# Substitutions in a minibinder against a Photobacterium transposase-domain protein

The target was a transposase DDE domain-containing protein from Photobacterium, possibly one domain of the full protein. Its site was largely helical, combining leucines and aromatic residues with charged side chains.

Target sequence: MKQAASCYQAFFSAEDRFLNPHIVPGFEPDVIVDFIQSGLTLAGCYQSGTQMPNPLLQELFLRRVFFNLLQAINHRGHSRIFRRVCWDYLHCPLLALKKFYGNSEDGRRRFQRLQREIRQVQHSSGF

Starting binder, 65 residues: DRDRDRRREKMRKLFEKLQGAFRKIPRFMDSLSNSGSNSDSEEELEKFLRKILELDEEWRRLMRR

The predicted pose of the binder on its target:
Amino acid sequence: MKQAASCYQAFFSAEDRFLNPHIVPGFEPDVIVDFIQSGLTLAGCYQSGTQMPNPLLQELFLRRVFFNLLQAINHRGHSRIFRRVCWDYLHCPLLALKKFYGNSEDGRRRFQRLQREIRQVQHSSGF
Amino acid sequence: DRDRDRRREKMRKLFEKLQGAFRKIPRFMDSLSNSGSNSDSEEELEKFLRKILELDEEWRRLMRR
């Protein structure tokens, strides 16, 4: 509970900076890495084997990180540098989601949907 | 054109709804802790989280177009 509360504060602060349209030039990797790291840390609070496992919450925050990166990559309002760094770090939440979905038939199906989303964004964005 | 602008506005509104819903999760978790753990409280949490998932899926559908 108290540990999760600080993780939420860190994540939402990092998300606010990530979503800010006026990111200071040169700070793109810092903003993006902080968003990813805080989100993965928050999702980890709900991982199996912890004090408060909750697979739905874990999935929701992992997906939140992943899809916010995808949206930013595909958003023309972002600088090319910001979009490129998001693309370069996309594997972080992707690998976490692969581990989360596992090898069940349903899990593989859900992961394949993510891979389709990446291909669509790659095609439309040119990365 | 108007269809593209309308779609962008729908996407923006849905993104804001998602952001707001995610921001409510810690308040929801605190409320459940104060009221004690029971099946009704867990059911309310699950319903809320599944609502977030539905909004997320709707946003994904709009993104694909």
């Amino acid at each position: 509970m108290k540990q999760a509360a600080s993780c939420y504060q860190a994540f939402f602060s990092a998300e606010d900076r990530f979503l800010n349209p006026h990111i200071v030039p040169g700070f793109e990797p810092d903003v993006i890495v902080d968003f990813i790291q805080s989100g993965l840390t928050l999702a980890g609070c709900y991982q199996s084997g912890t004090q408060m496992p909750n697979p739905l919450l874990q999935e929701l925050f992992l997906r939140r990180v992943f899809f916010n990166l995808l949206q930013a990559i595909n958003h023309r309002g972002h600088s090319r540098i910001f979009r490129r760094v998001c693309w370069d770090y996309l594997h972080c939440p992707l690998l976490a989601l692969k581990k989360f979905y596992g090898n069940s038939e349903d899990g593989r199906r859900r992961f394949q949907r993510l891979q389709r989303e990446i291909r669509q964004v790659q095609h439309s964005s040119g990365f | 054109d108007r269809d593209r602008d309308r779609r962008r506005e729908k996407m923006r509104k849905l993104f804001e709804k998602l952001q707001g819903a995610f921001r409510k999760i810690p308040r929801f978790m605190d409320s459940l802790s104060n009221s004690g753990s029971n099946s009704d409280s867990e059911e309310e949490l699950e319903k809320f989280l599944r609502k977030i998932l539905e909004l997320d899926e709707e946003w994904r559908r709009l993104m694909r177009r």

The binder met the site with two helices, the first contributing positions 15 to 29 and the second positions 46 to 64. Each design was built from and compared with the reference, the best binder up to that point. All structures and binding effects were computed and would need experimental confirmation.

## Glu46Gln and Arg64Asp

With Glu46Gln and Arg64Asp, predicted binding worsened. Position 46 only grazed target Leu56 either way. Binder Arg64 had rested against target Gln120 and formed a salt bridge with Glu117, whereas the shorter aspartate hardly reached them. Placing an acid near that glutamate was the likelier cost.

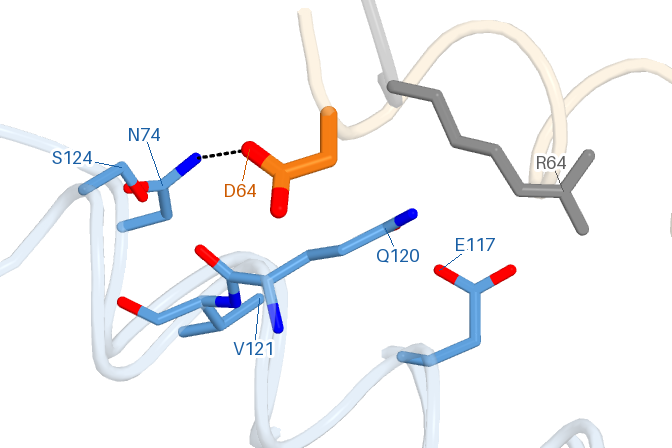
Arg64Asp near target Glu117 and Gln120, with the old side chain gray, the new one orange and target residues blue. Dashes in these pictures mark polar contacts in a single prediction; some don't hold up in repeat predictions, and the text doesn't count them.

## Arg23Glu and Asp56Asn

For the binder carrying Arg23Glu and Asp56Asn, modelled association was strongly disfavored, and no reliable pose emerged. Binder Arg23 had paired with target Glu15 and Asp16, and binder Asp56 with target Arg63. Reversing one charge and neutralizing the other probably undermined both helices' attachment.

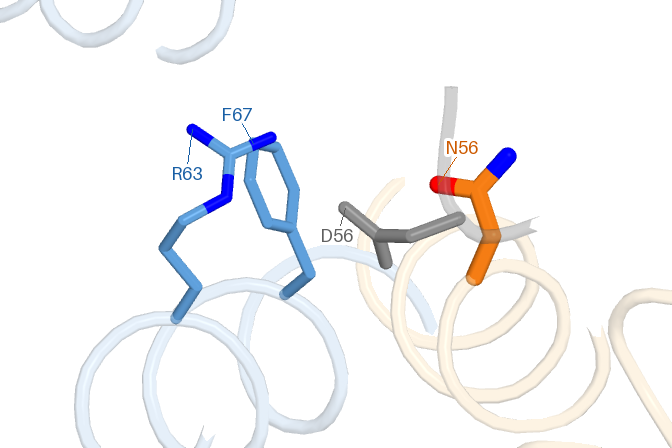
Asp56Asn, overlaid on the reference pose, beside target Arg63 and Phe67.

## Ile25Ser and Arg64Lys

The Ile25Ser and Arg64Lys design was predicted to bind far worse and could not be placed confidently. Binder Ile25 had nestled against target Tyr8, Leu57 and Phe61. Since lysine preserved the charge at 64, the small, polar serine facing this hydrophobic patch was the stronger suspect.

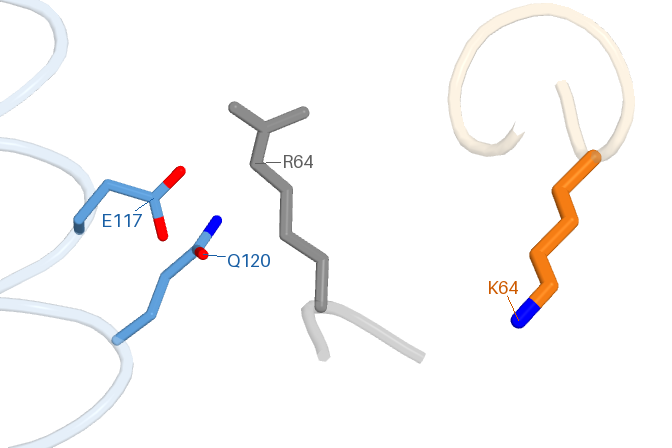
Arg64Lys, overlaid on the reference pose, beside target Glu117 and Gln120.

## Arg23Val and Leu49Phe

There was reason to expect much weaker binding from Arg23Val and Leu49Phe. The pose was uncertain, but valine could not replace arginine's salt bridges to target Glu15 and Asp16. Phenylalanine may also have crowded target Leu56, Leu57 and Leu60, where the binder's leucine had fitted.

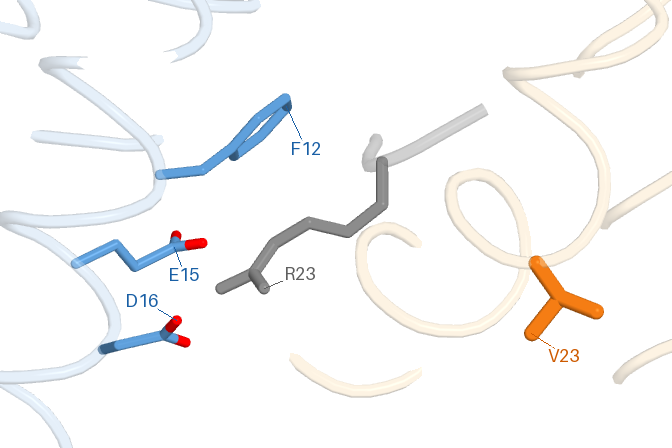
Arg23Val, overlaid on the reference pose, beside target Phe12, Glu15 and Asp16.

## Leu49Ile and Arg60Glu

Once Leu49Ile and Arg60Glu were introduced, binding was expected to decrease. Isoleucine kept target Leu56 and Leu57 but lost Leu60. Binder Glu60 still lay against target Phe67 and gained a salt bridge to Arg63, yet sat close to the target's Glu117. Repulsion and lost packing may have outweighed the gains, which included new contacts from binder Met29 and Met63.

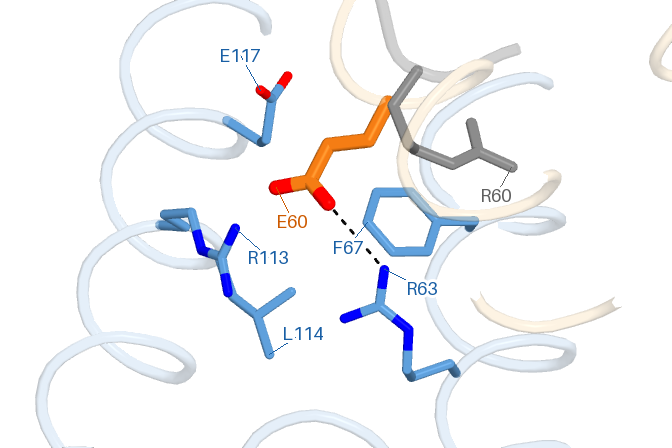
Arg60Glu among target Arg63, Phe67 and Glu117.

## Leu45Phe and Asp56Asn

With Leu45Phe and Asp56Asn, predicted binding worsened sharply, leaving no dependable pose. Binder Leu45 had made no consistent target contact, so losing the charge that paired with target Arg63 was a plausible cause. Phenylalanine could also have disturbed the binder's own fold.

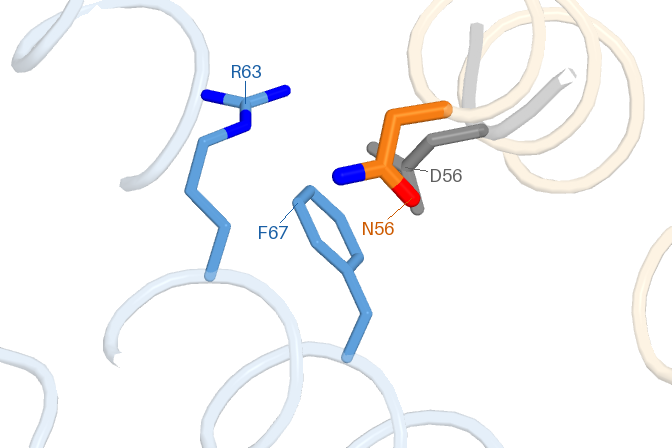
Asp56Asn beside target Arg63 and Phe67.

## Gln19Tyr and Phe22Tyr

For the binder carrying Gln19Tyr and Phe22Tyr, modelled association was favored, and this design became the reference. Where glutamine had only skimmed the surface, binder Tyr19 hydrogen-bonded to target Asp16 and leaned on Leu19. Binder Tyr22 kept the ring contacts with target Leu60, Phe61 and Arg64 while adding a hydrogen bond to the Leu60 backbone.

Tyrosine's combination of ring and hydroxyl seemed to suit this mixed surface, though neither substitution was tested alone. The gain came even as binder Asp56 lost its salt bridge and binder Arg23 approached the like-charged target Arg64.

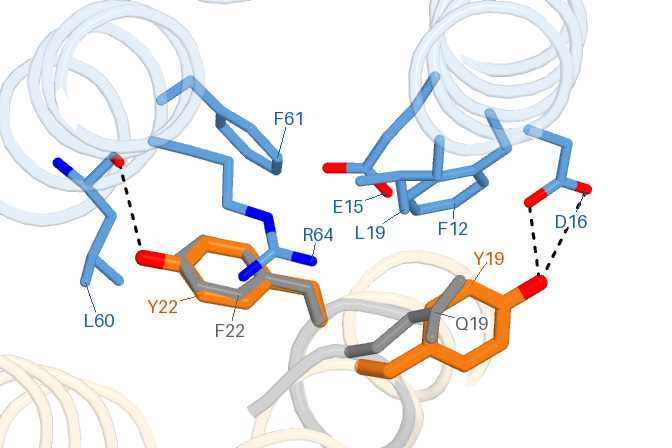
Gln19Tyr and Phe22Tyr with target Asp16, Leu19, Leu60, Phe61 and Arg64.

## Leu49Ile and Glu57Gln

The Leu49Ile and Glu57Gln design was predicted to bind far worse. Isoleucine again lost target Leu60, and glutamine gave up the salt bridge that binder Glu57 made to target Arg63 in this reference. The binder shifted, losing its packing against target Leu19 and the hydrogen bond from its own Tyr22. Recovery of the binder's Asp56 bridge apparently could not compensate.

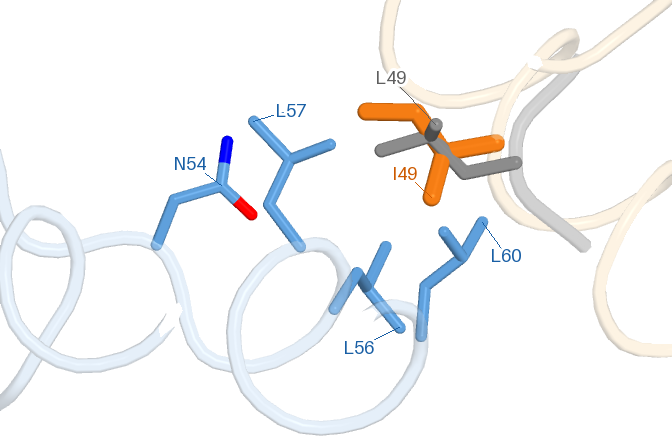
Leu49Ile against target Leu56, Leu57 and Leu60.

## Leu53Met and Met63Phe

Leu53Met and Met63Phe were expected to make binding neither stronger nor weaker, and were not kept. Binder Met53 held target Leu60 while trading Leu56 for Glu59, and binder Phe63 added target Asn74 to the existing Gln71 contact. Both positions appeared to tolerate another hydrophobic shape.

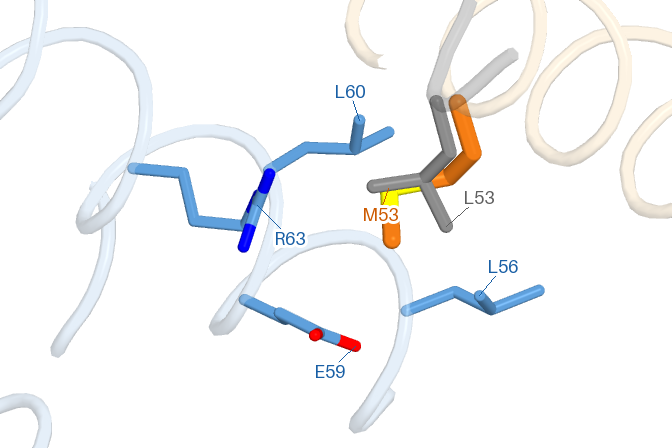
Leu53Met near target Leu56, Glu59 and Leu60.

## Leu49Gly and Asp56Asn

Once Leu49Gly and Asp56Asn were introduced, binding was expected to fall steeply, and the placement became unreliable. Binder Asp56 only brushed target Leu60 in this reference, which pointed toward glycine: it removed the side chain that met the target's leucines, and it tends to destabilize helices.

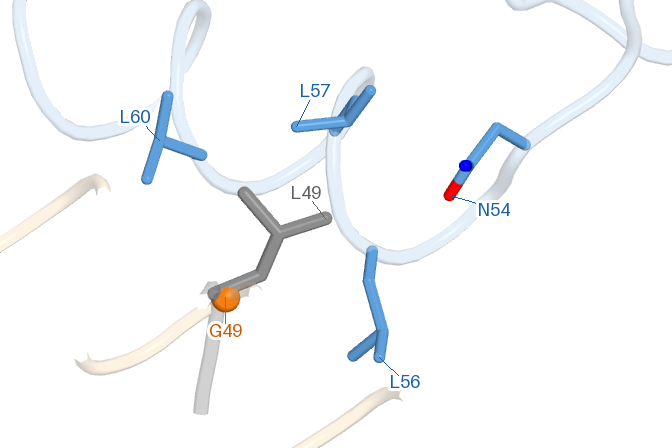
Leu49Gly facing target Leu56, Leu57 and Leu60.

## Tyr22Met and Glu57Ala

With Tyr22Met and Glu57Ala, predicted binding worsened greatly. Methionine still touched target Leu60 and Phe61 but lost Arg64 and the backbone hydrogen bond. Alanine surrendered the salt bridge to target Arg63, although binder Asp56 took it over. Binder Phe15 and Met29 also lost contacts, suggesting a less well seated first helix.

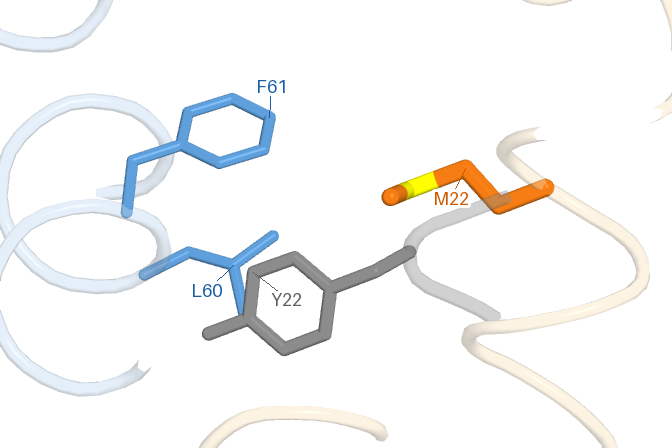
Tyr22Met beside target Leu60 and Phe61, with the old binder overlaid on the new pose.

## Phe15Asp and Leu49Val

For the binder carrying Phe15Asp and Leu49Val, modelled association was on par with the reference, which stayed unchanged. Aspartate exchanged packing against target Leu19 for a hydrogen bond to Gln71, while binder Tyr22 lost its hydrogen bond. Valine released target Leu57 but, unlike isoleucine, retained Leu60, perhaps explaining its tolerance.

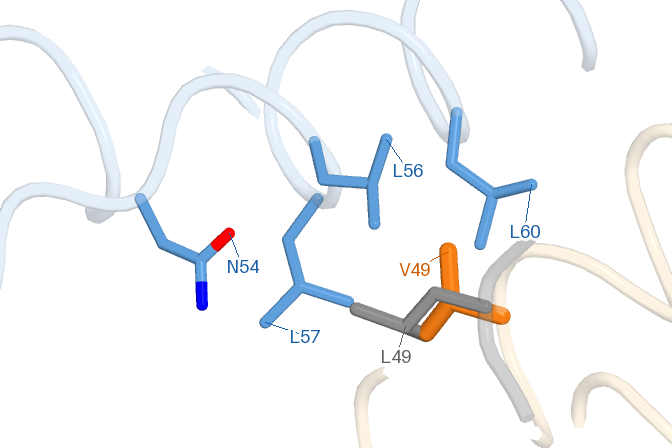
Leu49Val beside target Leu56, Leu57 and Leu60.

## Tyr22Phe and Trp59Arg

The Tyr22Phe and Trp59Arg design was predicted to bind far worse, with no trustworthy pose. Phenylalanine removed the hydroxyl that bonded to target Leu60, but it had been compatible with the starting complex. That cast suspicion on arginine, which put a charge where tryptophan had covered target Gln71.

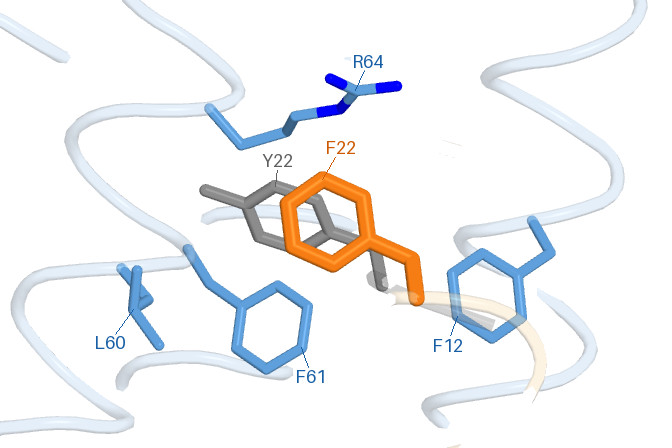
Tyr22Phe, overlaid on the reference pose, among target Leu60, Phe61 and Arg64.

## Pro26Asn and Ile52Met

There was reason to expect much weaker binding from Pro26Asn and Ile52Met, and the binder's position was unresolved. Proline had sat against target Tyr8 and Phe12, and isoleucine against target Leu60. A polar amide may have suited those rings poorly, though methionine could have contributed.

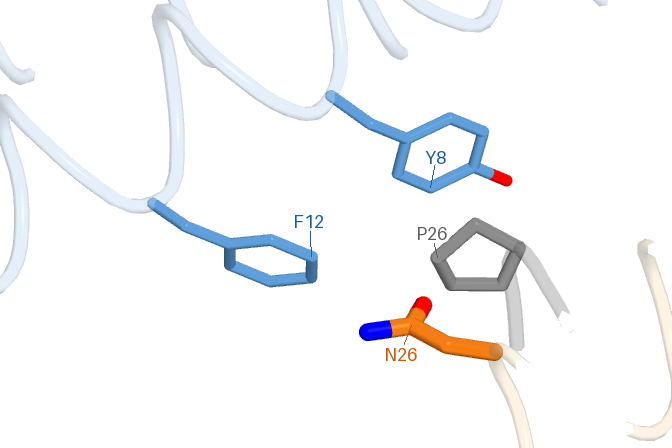
Pro26Asn, overlaid on the reference pose, facing target Tyr8 and Phe12.

## Arg23Lys and Arg50Met

Once Arg23Lys and Arg50Met were introduced, binding was expected to drop sharply, and no convincing complex formed. Lysine retained the charge but perhaps could not span target Glu15 and Asp16 while covering Phe12, as arginine had. Replacing binder Arg50, which lay against target Leu56, could also have mattered.

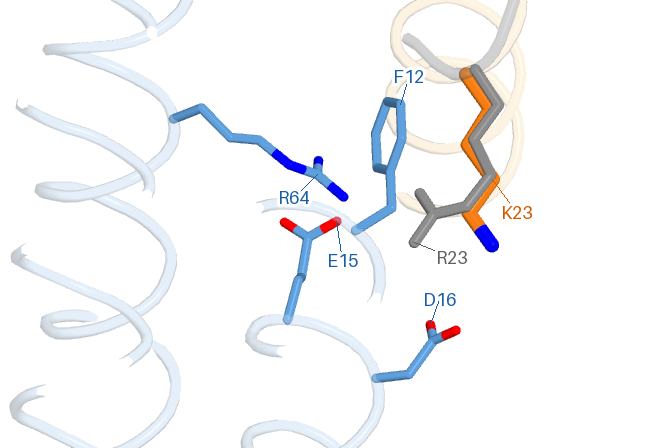
Arg23Lys near target Phe12, Glu15 and Asp16.

## Pro26Trp and Arg60Tyr

With Pro26Trp and Arg60Tyr, predicted binding worsened severely and the pose was indeterminate. Tryptophan was probably too bulky for proline's place against target Tyr8 and Phe12. Tyrosine also could not reproduce the salt bridge from binder Arg60 to target Glu117.

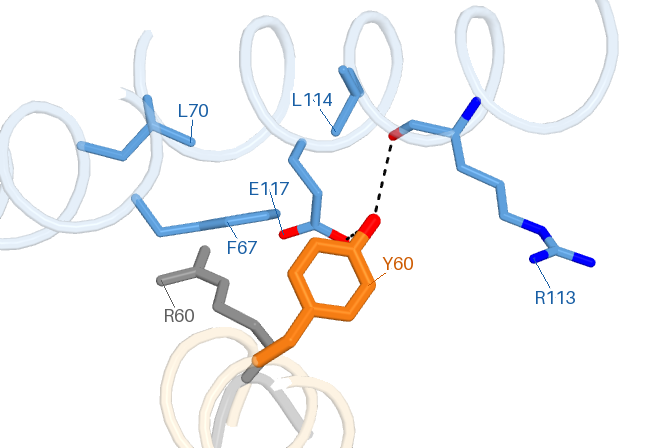
Arg60Tyr near target Phe67 and Glu117.

## Arg23Trp and Arg60Phe

For the binder carrying Arg23Trp and Arg60Phe, modelled association was heavily disfavored, without a credible pose. The arginines had touched target Phe12 and Phe67 while pairing with the target's acids. Aromatic replacements offered packing but no charge, which apparently was insufficient.

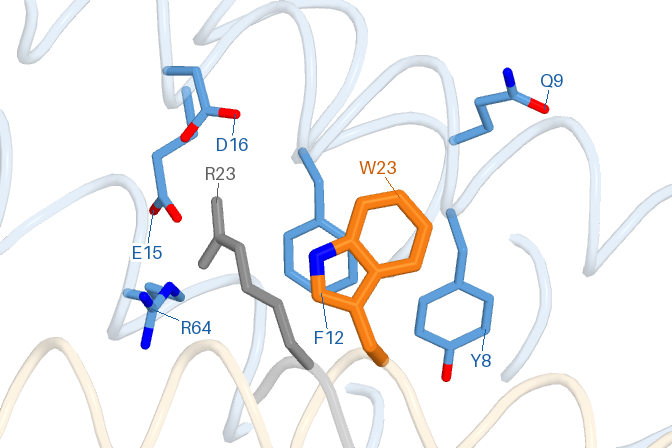
Arg23Trp among target Phe12, Glu15 and Asp16.

## Trp59Leu and Arg64Ala

The Trp59Leu and Arg64Ala design was predicted to bind better and became the reference. Tryptophan's contact with target Gln71 and arginine's salt bridge to target Glu117 disappeared, and neither replacement touched the target consistently. Meanwhile, binder Phe15 reached target Gln71 and binder Asp56 regained target Arg63. Smaller, helix-friendly residues may have let the binder settle, but the contacts did not clearly explain the gain.

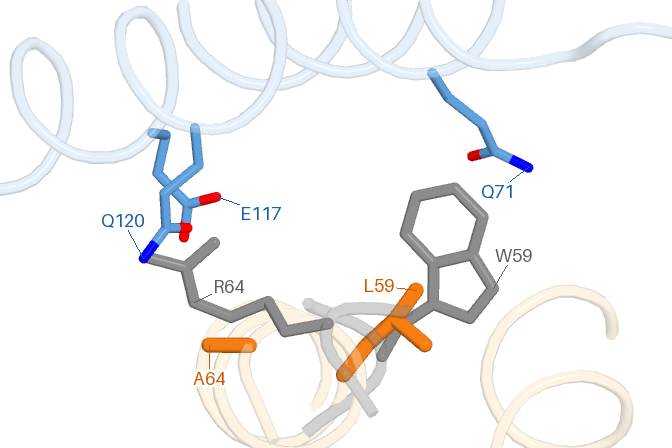
Trp59Leu and Arg64Ala near target Gln71, Glu117 and Gln120.

## Asp56Asn and Glu57Lys

There was reason to expect far weaker binding from Asp56Asn and Glu57Lys, which left the placement in doubt. Asparagine removed the charge pairing with target Arg63, and lysine replaced an acid lying loosely beside target Arg63 and Arg113, probably turning attraction into repulsion.

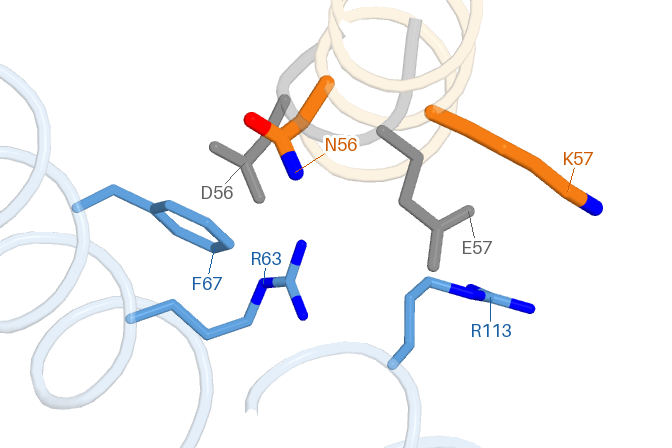
Asp56Asn and Glu57Lys, overlaid on the reference pose, near target Arg63, Phe67 and Arg113.

## Gln19Tyr, Phe22Tyr, Trp59Leu and Arg64Ala together

The best design carried these four substitutions. Its interface was confidently modelled, and its predicted binding was far better than the starting binder's.

Final sequence: DRDRDRRREKMRKLFEKLYGAYRKIPRFMDSLSNSGSNSDSEEELEKFLRKILELDEELRRLMAR

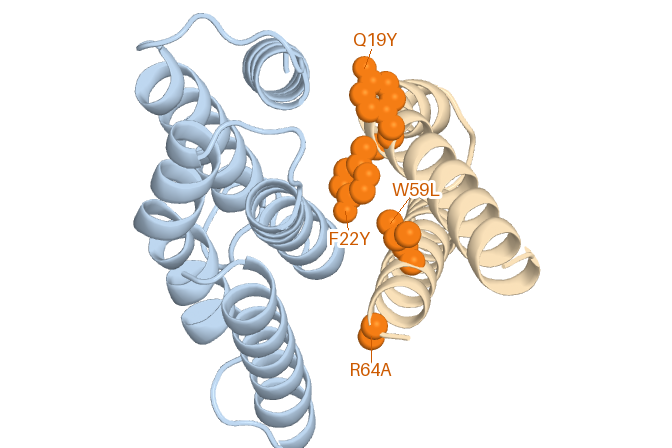
The final complex, with the target pale blue, the binder pale orange and the substituted side chains as orange spheres.

## What this target wants from a binder

On the binder's first helix, the predictions favored tyrosines at 19 and 22 for packing and hydrogen bonding, arginine at 23 facing target Glu15 and Asp16, and the nonpolar Ile25 and compact Pro26 against the target's aromatic patch. On the second, they favored medium-sized hydrophobic residues at 49, 52 and 53 in contact with target Leu60, acids at 56 and 57 near target Arg63, and arginine at 60 over target Phe67. Leucine at 59 with alanine at 64 was preferred to the larger originals.

Because substitutions came in pairs, individual preferences remained inferences. The predictions argued against replacing binder Arg23 or Pro26, making 25 polar, putting glycine, isoleucine or phenylalanine at 49, neutralizing 56 or 57, putting arginine at 59, and placing acids near target Glu117.